Fitting an antibody to an SCP domain-containing protein

The target is an SCP domain-containing protein: MAAGTSVQSAITSLLNAERTKRGLGPLTPDAKLNSAAASHARDMDRRDYFAHQSPEGRTHVDRITAAGYCRASTAENLAKGYRTPERVIAGWMESAGHRKNMLNRKYTRFGISKVNGYWVMTLAGPCV

The starting antibody Fv, numbered sequentially along each chain, is: VH: QVQLVQSGAEVKKPGASVKVSCKASGYTLTDYFLHWVRQAPGQRLEWMGWITFSDGLTRYSQKFQDRVTITRDTSTTTAYMELSSLRSEDTAVYYCALRNRRSYIFAFDIWGQGTMVTVSS VL: DIVMTQSPDSLAVSLGERATINCKSSQSLSHGQIKIGSLAWYQQKPGQPPNLLIYWASTRASGVPDRFSGSGSGTDFTLTISSLQAEDVAVYYCHQYLSETRTFGGGTKVEIK

A model of the two together, with the target as the first chain:
Amino acid sequence: MAAGTSVQSAITSLLNAERTKRGLGPLTPDAKLNSAAASHARDMDRRDYFAHQSPEGRTHVDRITAAGYCRASTAENLAKGYRTPERVIAGWMESAGHRKNMLNRKYTRFGISKVNGYWVMTLAGPCV
Amino acid sequence: QVQLVQSGAEVKKPGASVKVSCKASGYTLTDYFLHWVRQAPGQRLEWMGWITFSDGLTRYSQKFQDRVTITRDTSTTTAYMELSSLRSEDTAVYYCALRNRRSYIFAFDIWGQGTMVTVSS
Amino acid sequence: DIVMTQSPDSLAVSLGERATINCKSSQSLSHGQIKIGSLAWYQQKPGQPPNLLIYWASTRASGVPDRFSGSGSGTDFTLTISSLQAEDVAVYYCHQYLSETRTFGGGTKVEIK
């Protein structure tokens, strides 16, 4: 929790800086989205895989729902091997698909987790 | 400082099984994946699978999954790789190698010395 | 599986000269979330296990001399030995760890000319 809080503060600042300079509203960190992100990061670390789907076929939608988040539009960004929040945000911004998720107007909340060398960001819009 | 010491060379006939051991010395291994990788003479390295010491979770390459079993004994900090239904093409040096889950590296930075397994009629 | 192709198969270089080894992957090792490739280089001397030289395409492992450097991204990677020493005679392998199924290159044997 304490280390996750430090990572969350840095990621929140970096993510919202990218959005603000483009005229987008900020994303609010969300505990349930953090929980979904942490669940996937831990699983990838424990079982040594790197994919949006778990080996059982579970998706980011499944994990966000299991964390108790409302029905909403969602997305997920993954990374591995980055040491710092600055580097992972820069890396995602240079990838068209990940950048699109971070800069999408439909999202209003996010979650983030880093477990060893794995990074997971979850994004979600308002409840529908 | 972790070291991996493997069992000695083996000569086997086709159809037999072989069980190679890999003993880890040093610190606790709760945060490691132990991998098995083989190398036939003059050929490239080939990944076979891994085990975690902490909970014994395994993963096998698709090529070997029907013939390989990887186990561990936490009391002796030893991993084992058993390959069944041996064929002559299984003649190779078999290595164990470690990946530290807490490190940034993801590659194999600690290797056993290797165990030669010869399969001949 | 991601196929790793090394070139050349063997290479003879005079002491103190540069040796250059190439590795190509069948798909990008810079999976959309990672700019730096999930690629390592190993040195293997006769009768010895592989020894890690480079990881993340360009980061030297602890204790590896400065004459070893890695470069490249995407599908094309290079190991350079800037000034070959006698102890550098070995076979060199590239290795990808992007996918769960780890795969290795065919190796490049480096000899003194």

Every structure and outcome here is a computed prediction, and none has been confirmed by experiment.

Problem: What does heavy Arg99His, in CDR-H3, do?

Solution: Expected affinity stays about the same, and the mutation is not kept. Arginine forms a salt bridge with target Asp48, which histidine only grazes. New hydrogen bonds may compensate, from heavy Trp50 to target Asp48 and from heavy Tyr104 to target Lys114 and the backbone of target Asn116.

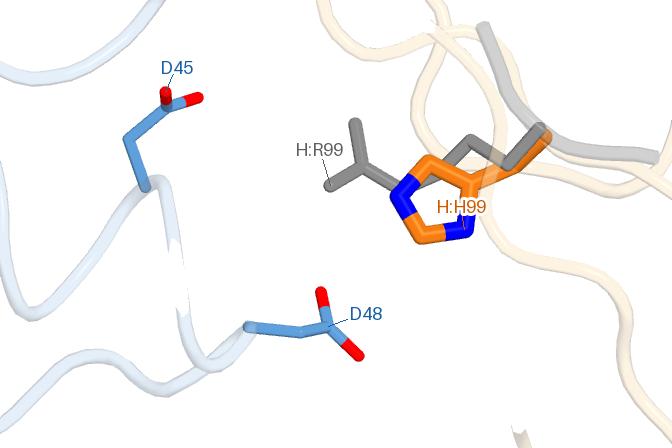
Heavy Arg99His beside target Asp45 and Asp48, with the old side chain gray, the new one orange and target residues blue. Dashes in these pictures mark polar contacts in a single prediction; the discussion ignores those that don't recur across predictions.

Problem: What about heavy Arg99Phe together with heavy Tyr104Lys, both in CDR-H3?

Solution: This variant is expected to be a far weaker binder. It gives up the arginine that pairs with target Asp48 and the ring lying against target Gly81 and Arg83. The complex cannot be modelled reliably, so the new contacts are unknown, and neither mutation can be blamed alone.

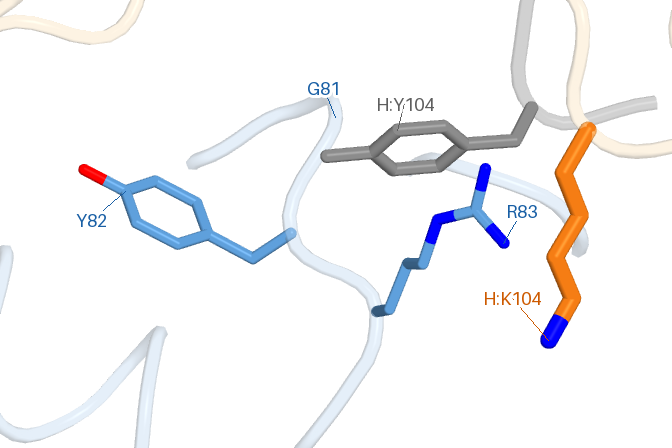
Heavy Tyr104Lys near target Gly81, Tyr82 and Arg83, with the variant overlaid on the earlier design's pose.

Problem: How does light Trp56Ile, in CDR-L2, fare?

Solution: It is expected to reduce affinity sharply. Tryptophan rests against target Lys80 and Gly81, whereas isoleucine only brushes the glycine. Elsewhere, heavy Phe106 reaches target Gly81 and heavy Phe33 leaves target Arg46. A short, branched side chain probably cannot cover the surface that the broad ring does.

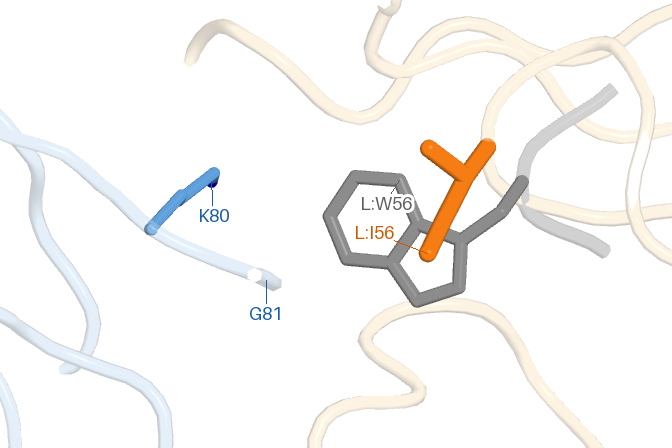
Light Trp56Ile with target Lys80 and Gly81.

Problem: What follows from light Ser38Lys, in CDR-L1?

Solution: A much weaker binder is expected. Serine scarcely meets target Lys80, while lysine presses against target Phe50 and Lys80, and heavy Tyr104 adds contacts with target Lys114, Asn116 and Gly117. The cost of crowding two positive charges together may outweigh all that extra packing.

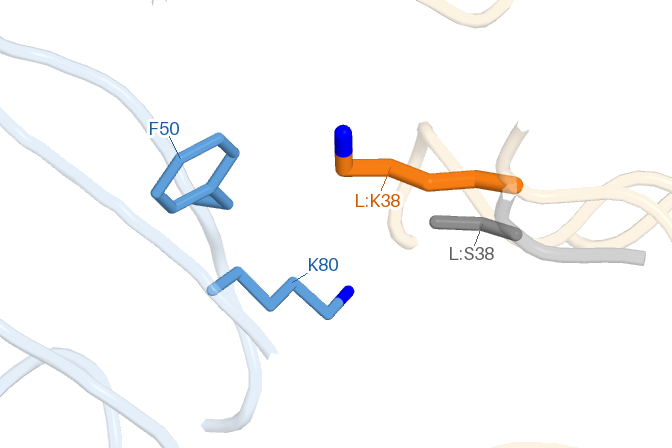
Light Ser38Lys with target Phe50 and Lys80.

Problem: What happens with heavy Tyr104Trp?

Solution: The mutation is expected to reduce affinity. Both rings sit against target Gly81 and Arg83, so the contacts do not explain the loss. Tryptophan is bulkier and lacks the hydroxyl, and either difference could matter.

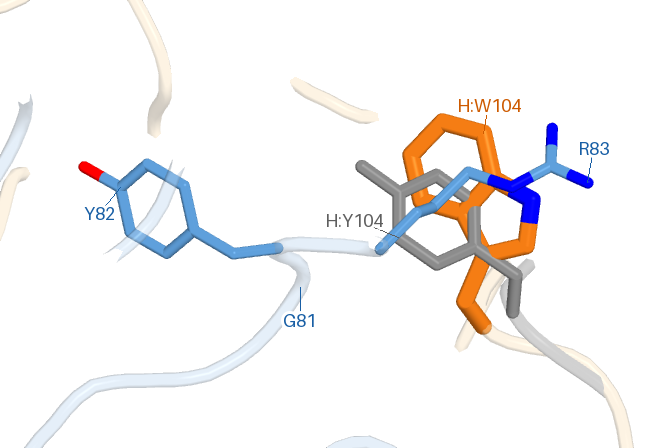
Heavy Tyr104Trp with target Gly81, Tyr82 and Arg83.

Problem: What is the effect of heavy Arg102Ser, in CDR-H3?

Solution: Affinity is expected to hold steady, so the starting antibody remains the best design so far. Either side chain only skims target Asn116, which suggests that the arginine contributes little. Heavy Tyr104 loses contact with target Gly81 at no apparent cost.

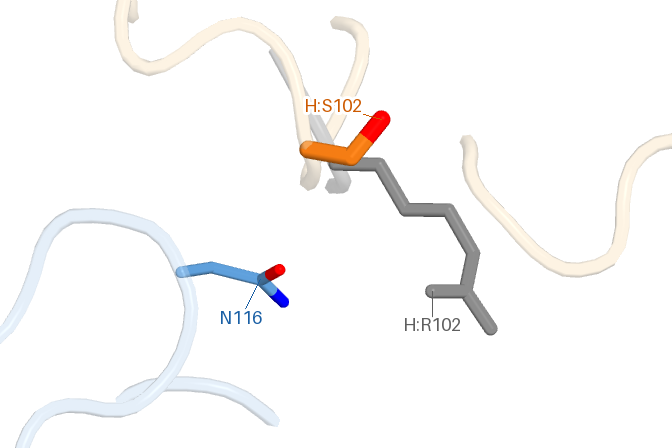
Heavy Arg102Ser with target Asn116.

Problem: How does light Ile34Pro, in CDR-L1, fare alongside light Thr59Asn, in CDR-L2?

Solution: The pair is expected to enhance affinity, and both mutations join the best design so far. Isoleucine lies against target Lys80 and Tyr82, while proline meets target Glu94 instead. Light Leu98 settles onto target Phe50, and heavy Tyr104 lets go of target Gly81. Light position 59 has no consistent contact before or after. Proline restricts the backbone and may reshape its loop, but no variant separates the two mutations.

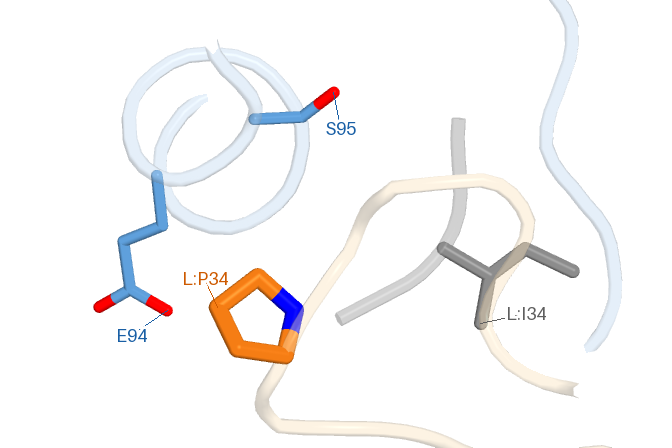
Light Ile34Pro near target Glu94 and Ser95, with the old binder overlaid on the new pose.

Problem: What does heavy Phe106Asn, in CDR-H3, do?

Solution: It is expected to reduce affinity greatly. Phenylalanine nestles against target Lys80, Gly117 and Tyr118, and a small polar amide probably cannot fill that space. The variant's placement on the target is too uncertain to say what asparagine touches.

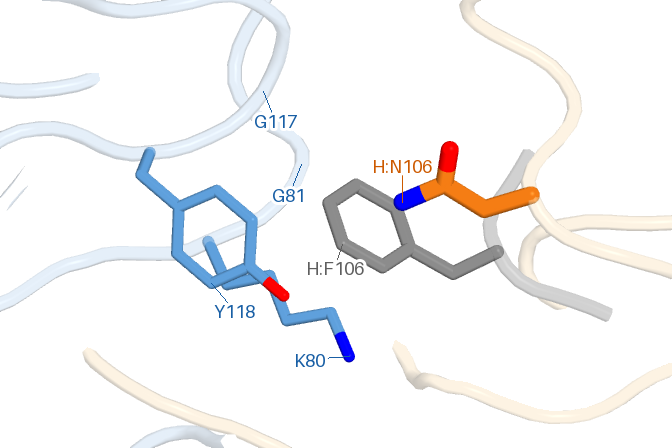
Heavy Phe106Asn with target Lys80, Gly81, Gly117 and Tyr118.

Problem: What comes of light Ile36Gly, in CDR-L1?

Solution: This variant is expected to be a stronger binder and becomes the best design so far. Glycine gives up isoleucine's contacts with target Gly81 and Tyr82, but the surroundings rearrange. Light Gly32 forms a backbone-to-backbone hydrogen bond with target Lys80, and heavy Phe106 reaches target Gly81. Light Gln33 trades packing and a hydrogen bond at target Tyr82 for packing at target Lys80, while light His31 eases off target Phe50. Glycine's small size and flexibility may let the loop's backbone fit the target more closely.

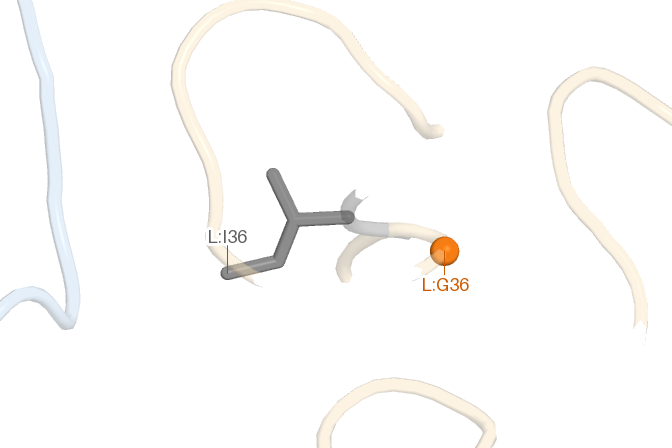
Light Ile36Gly, with the old binder overlaid on the new pose and no target residue near enough to draw.

Problem: What about heavy Leu57Phe, in CDR-H2, combined with heavy Tyr104Phe?

Solution: Together they are expected to reduce affinity severely. Heavy position 57 keeps its contact with target Arg47 but loses target Arg46. At heavy position 104, phenylalanine still touches target Arg83, Lys114 and Gly117, but no longer target Gly81 or Tyr82. The hydrogen bond that tyrosine now makes to target Lys114 also disappears. The missing hydroxyl is a plausible cause, though either mutation could be responsible.

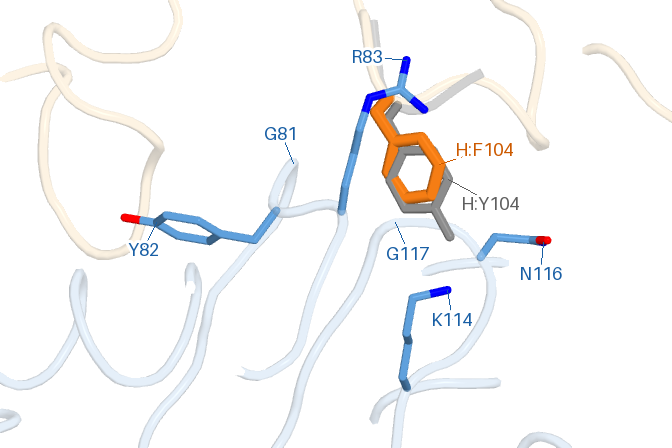
Heavy Tyr104Phe with target Gly81, Tyr82, Arg83, Lys114, Asn116 and Gly117.

Problem: How does the design respond to light Gln33Ile, in CDR-L1?

Solution: No real change in affinity is expected, and glutamine stays. Both residues lean on target Lys80 and make a backbone hydrogen bond to target Tyr82, a kind of bond that can survive a change of side chain. Isoleucine adds contact with target Phe50, perhaps offset by heavy Phe106 leaving target Gly81.

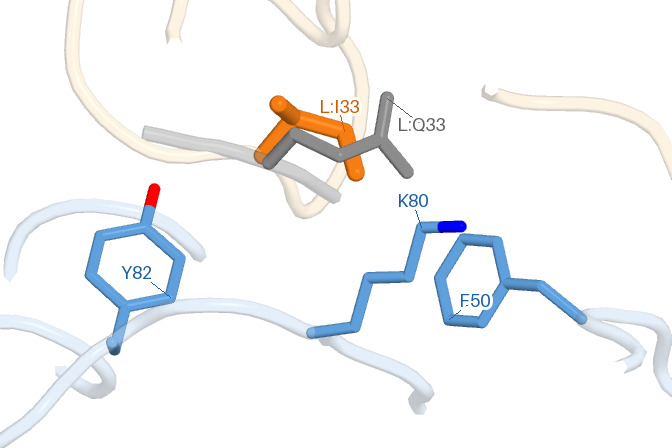
Light Gln33Ile with target Phe50, Lys80 and Tyr82.

Problem: What does heavy Ser54Asp, in CDR-H2, do?

Solution: The variant is expected to bind about equally well and is not carried forward. Neither residue stays in contact with the target, so the added charge apparently finds no partner. A new backbone hydrogen bond from heavy Ser103 to target Arg83 brings no evident benefit.

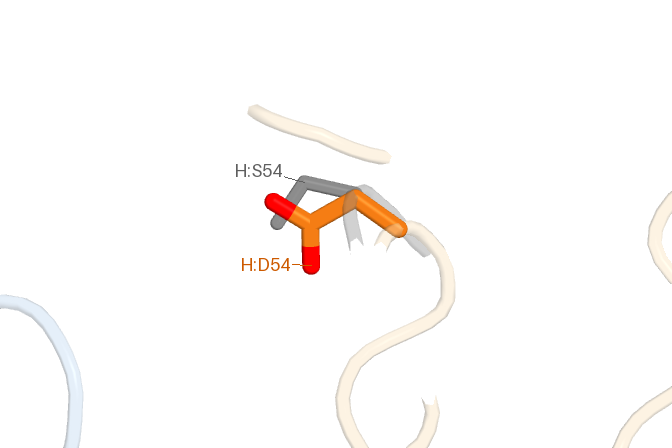
Heavy Ser54Asp, with no target residue near enough to draw.

Problem: What happens when heavy Phe106Glu introduces a negative charge?

Solution: The result is expected to be a far weaker binder. Glutamate keeps contact with target Lys80 and forms a salt bridge to it, but loses the ring's contacts with target Gly81, Gly117 and Tyr118. Heavy Tyr104 also stops packing against target Lys114. The charge pair seems a poor substitute for a well-fitted ring.

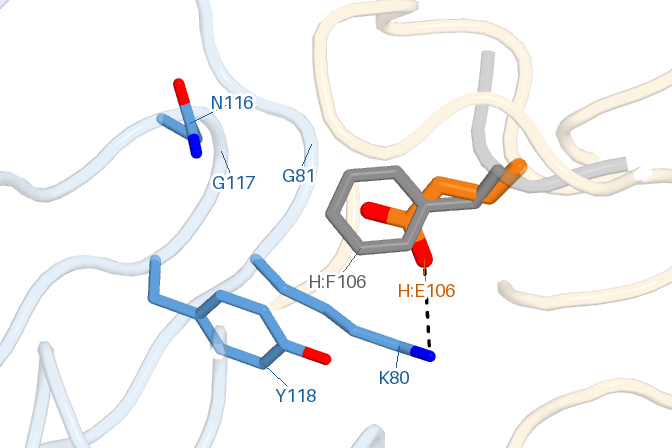
Heavy Phe106Glu with target Lys80, Gly81, Asn116, Gly117 and Tyr118.

Problem: What happens when heavy Phe106Arg introduces a positive charge?

Solution: This too is expected to reduce affinity steeply. Arginine replaces the ring's packing with a hydrogen bond to the backbone of target Asn116. Heavy Tyr104 loses packing at target Tyr82 and Lys114, although light His31 gains packing and a hydrogen bond at target His98. With an amide and both charges faring poorly, the site appears to favor a hydrophobic ring.

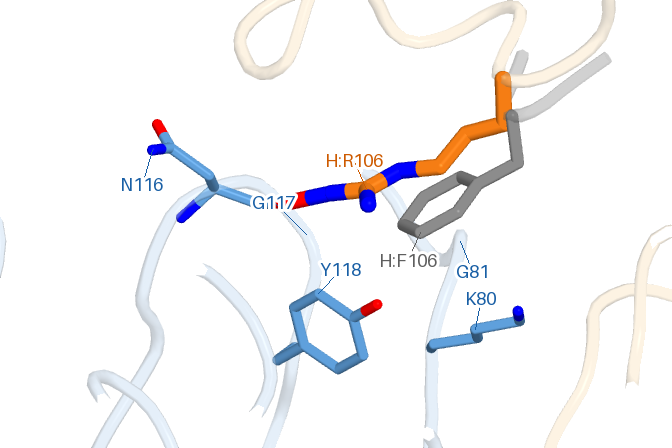
Heavy Phe106Arg with target Lys80, Gly81, Asn116, Gly117 and Tyr118.

Problem: What is the effect of light His31Ser, in CDR-L1?

Solution: It is expected to enhance affinity, and it is kept. Histidine makes only glancing contact with target Phe50 and His98, whereas serine forms a hydrogen bond to target Ser95. A small polar group with a definite partner seems to suit this spot better than a loosely placed ring.

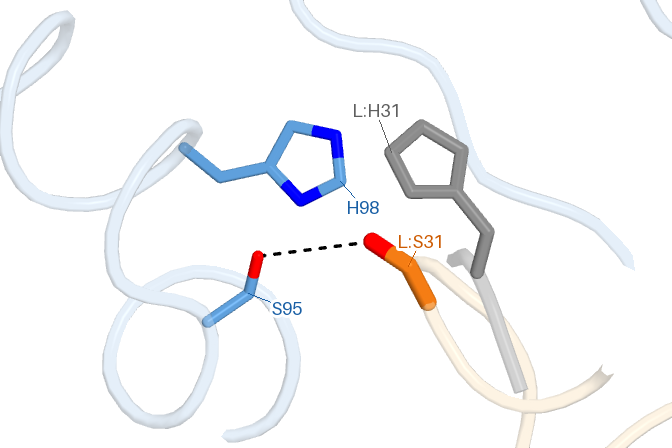
Light His31Ser with target Ser95 and His98.

The best design overall carries light His31Ser, Ile34Pro, Ile36Gly and Thr59Asn, with the heavy chain unchanged. It is expected to be a far stronger binder than the starting antibody, and its interface is predicted with confidence.

Its sequence is: VH: QVQLVQSGAEVKKPGASVKVSCKASGYTLTDYFLHWVRQAPGQRLEWMGWITFSDGLTRYSQKFQDRVTITRDTSTTTAYMELSSLRSEDTAVYYCALRNRRSYIFAFDIWGQGTMVTVSS VL: DIVMTQSPDSLAVSLGERATINCKSSQSLSSGQPKGGSLAWYQQKPGQPPNLLIYWASNRASGVPDRFSGSGSGTDFTLTISSLQAEDVAVYYCHQYLSETRTFGGGTKVEIK

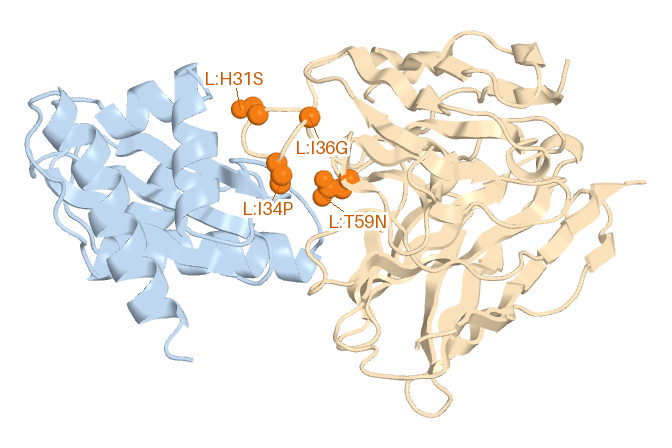
The final complex, with the target pale blue, the binder pale orange and side chains that differ from the start as orange spheres.

The predictions favor aromatic side chains around target Lys80 and Gly81. Heavy Phe106 covers both and extends to target Gly117 and Tyr118, while light Trp56 adds a broad ring. Heavy Tyr104 packs nearby and hydrogen bonds to target Lys114, and even tryptophan is a poorer fit there.

On the target's charged patch, heavy Asp55 pairs with target Arg46, heavy Arg101 with target Asp45, and both heavy Arg99 and light Arg102 with target Asp48. Heavy Phe33 and Trp50 pack alongside. Of these binder residues only heavy Arg99 is varied, and it tolerates histidine.

In CDR-L1, the predictions favor compact residues: serine at light position 31 to bond with target Ser95, and glycine at light position 36, which appears to let the backbone of light Gly32 reach target Lys80. Light Pro34, favored together with light Asn59, ends up against target Gly81 and Tyr82. The predictions argue against polar or charged residues at heavy position 106, a smaller aliphatic residue at light position 56, and a lysine at light position 38 beside target Lys80.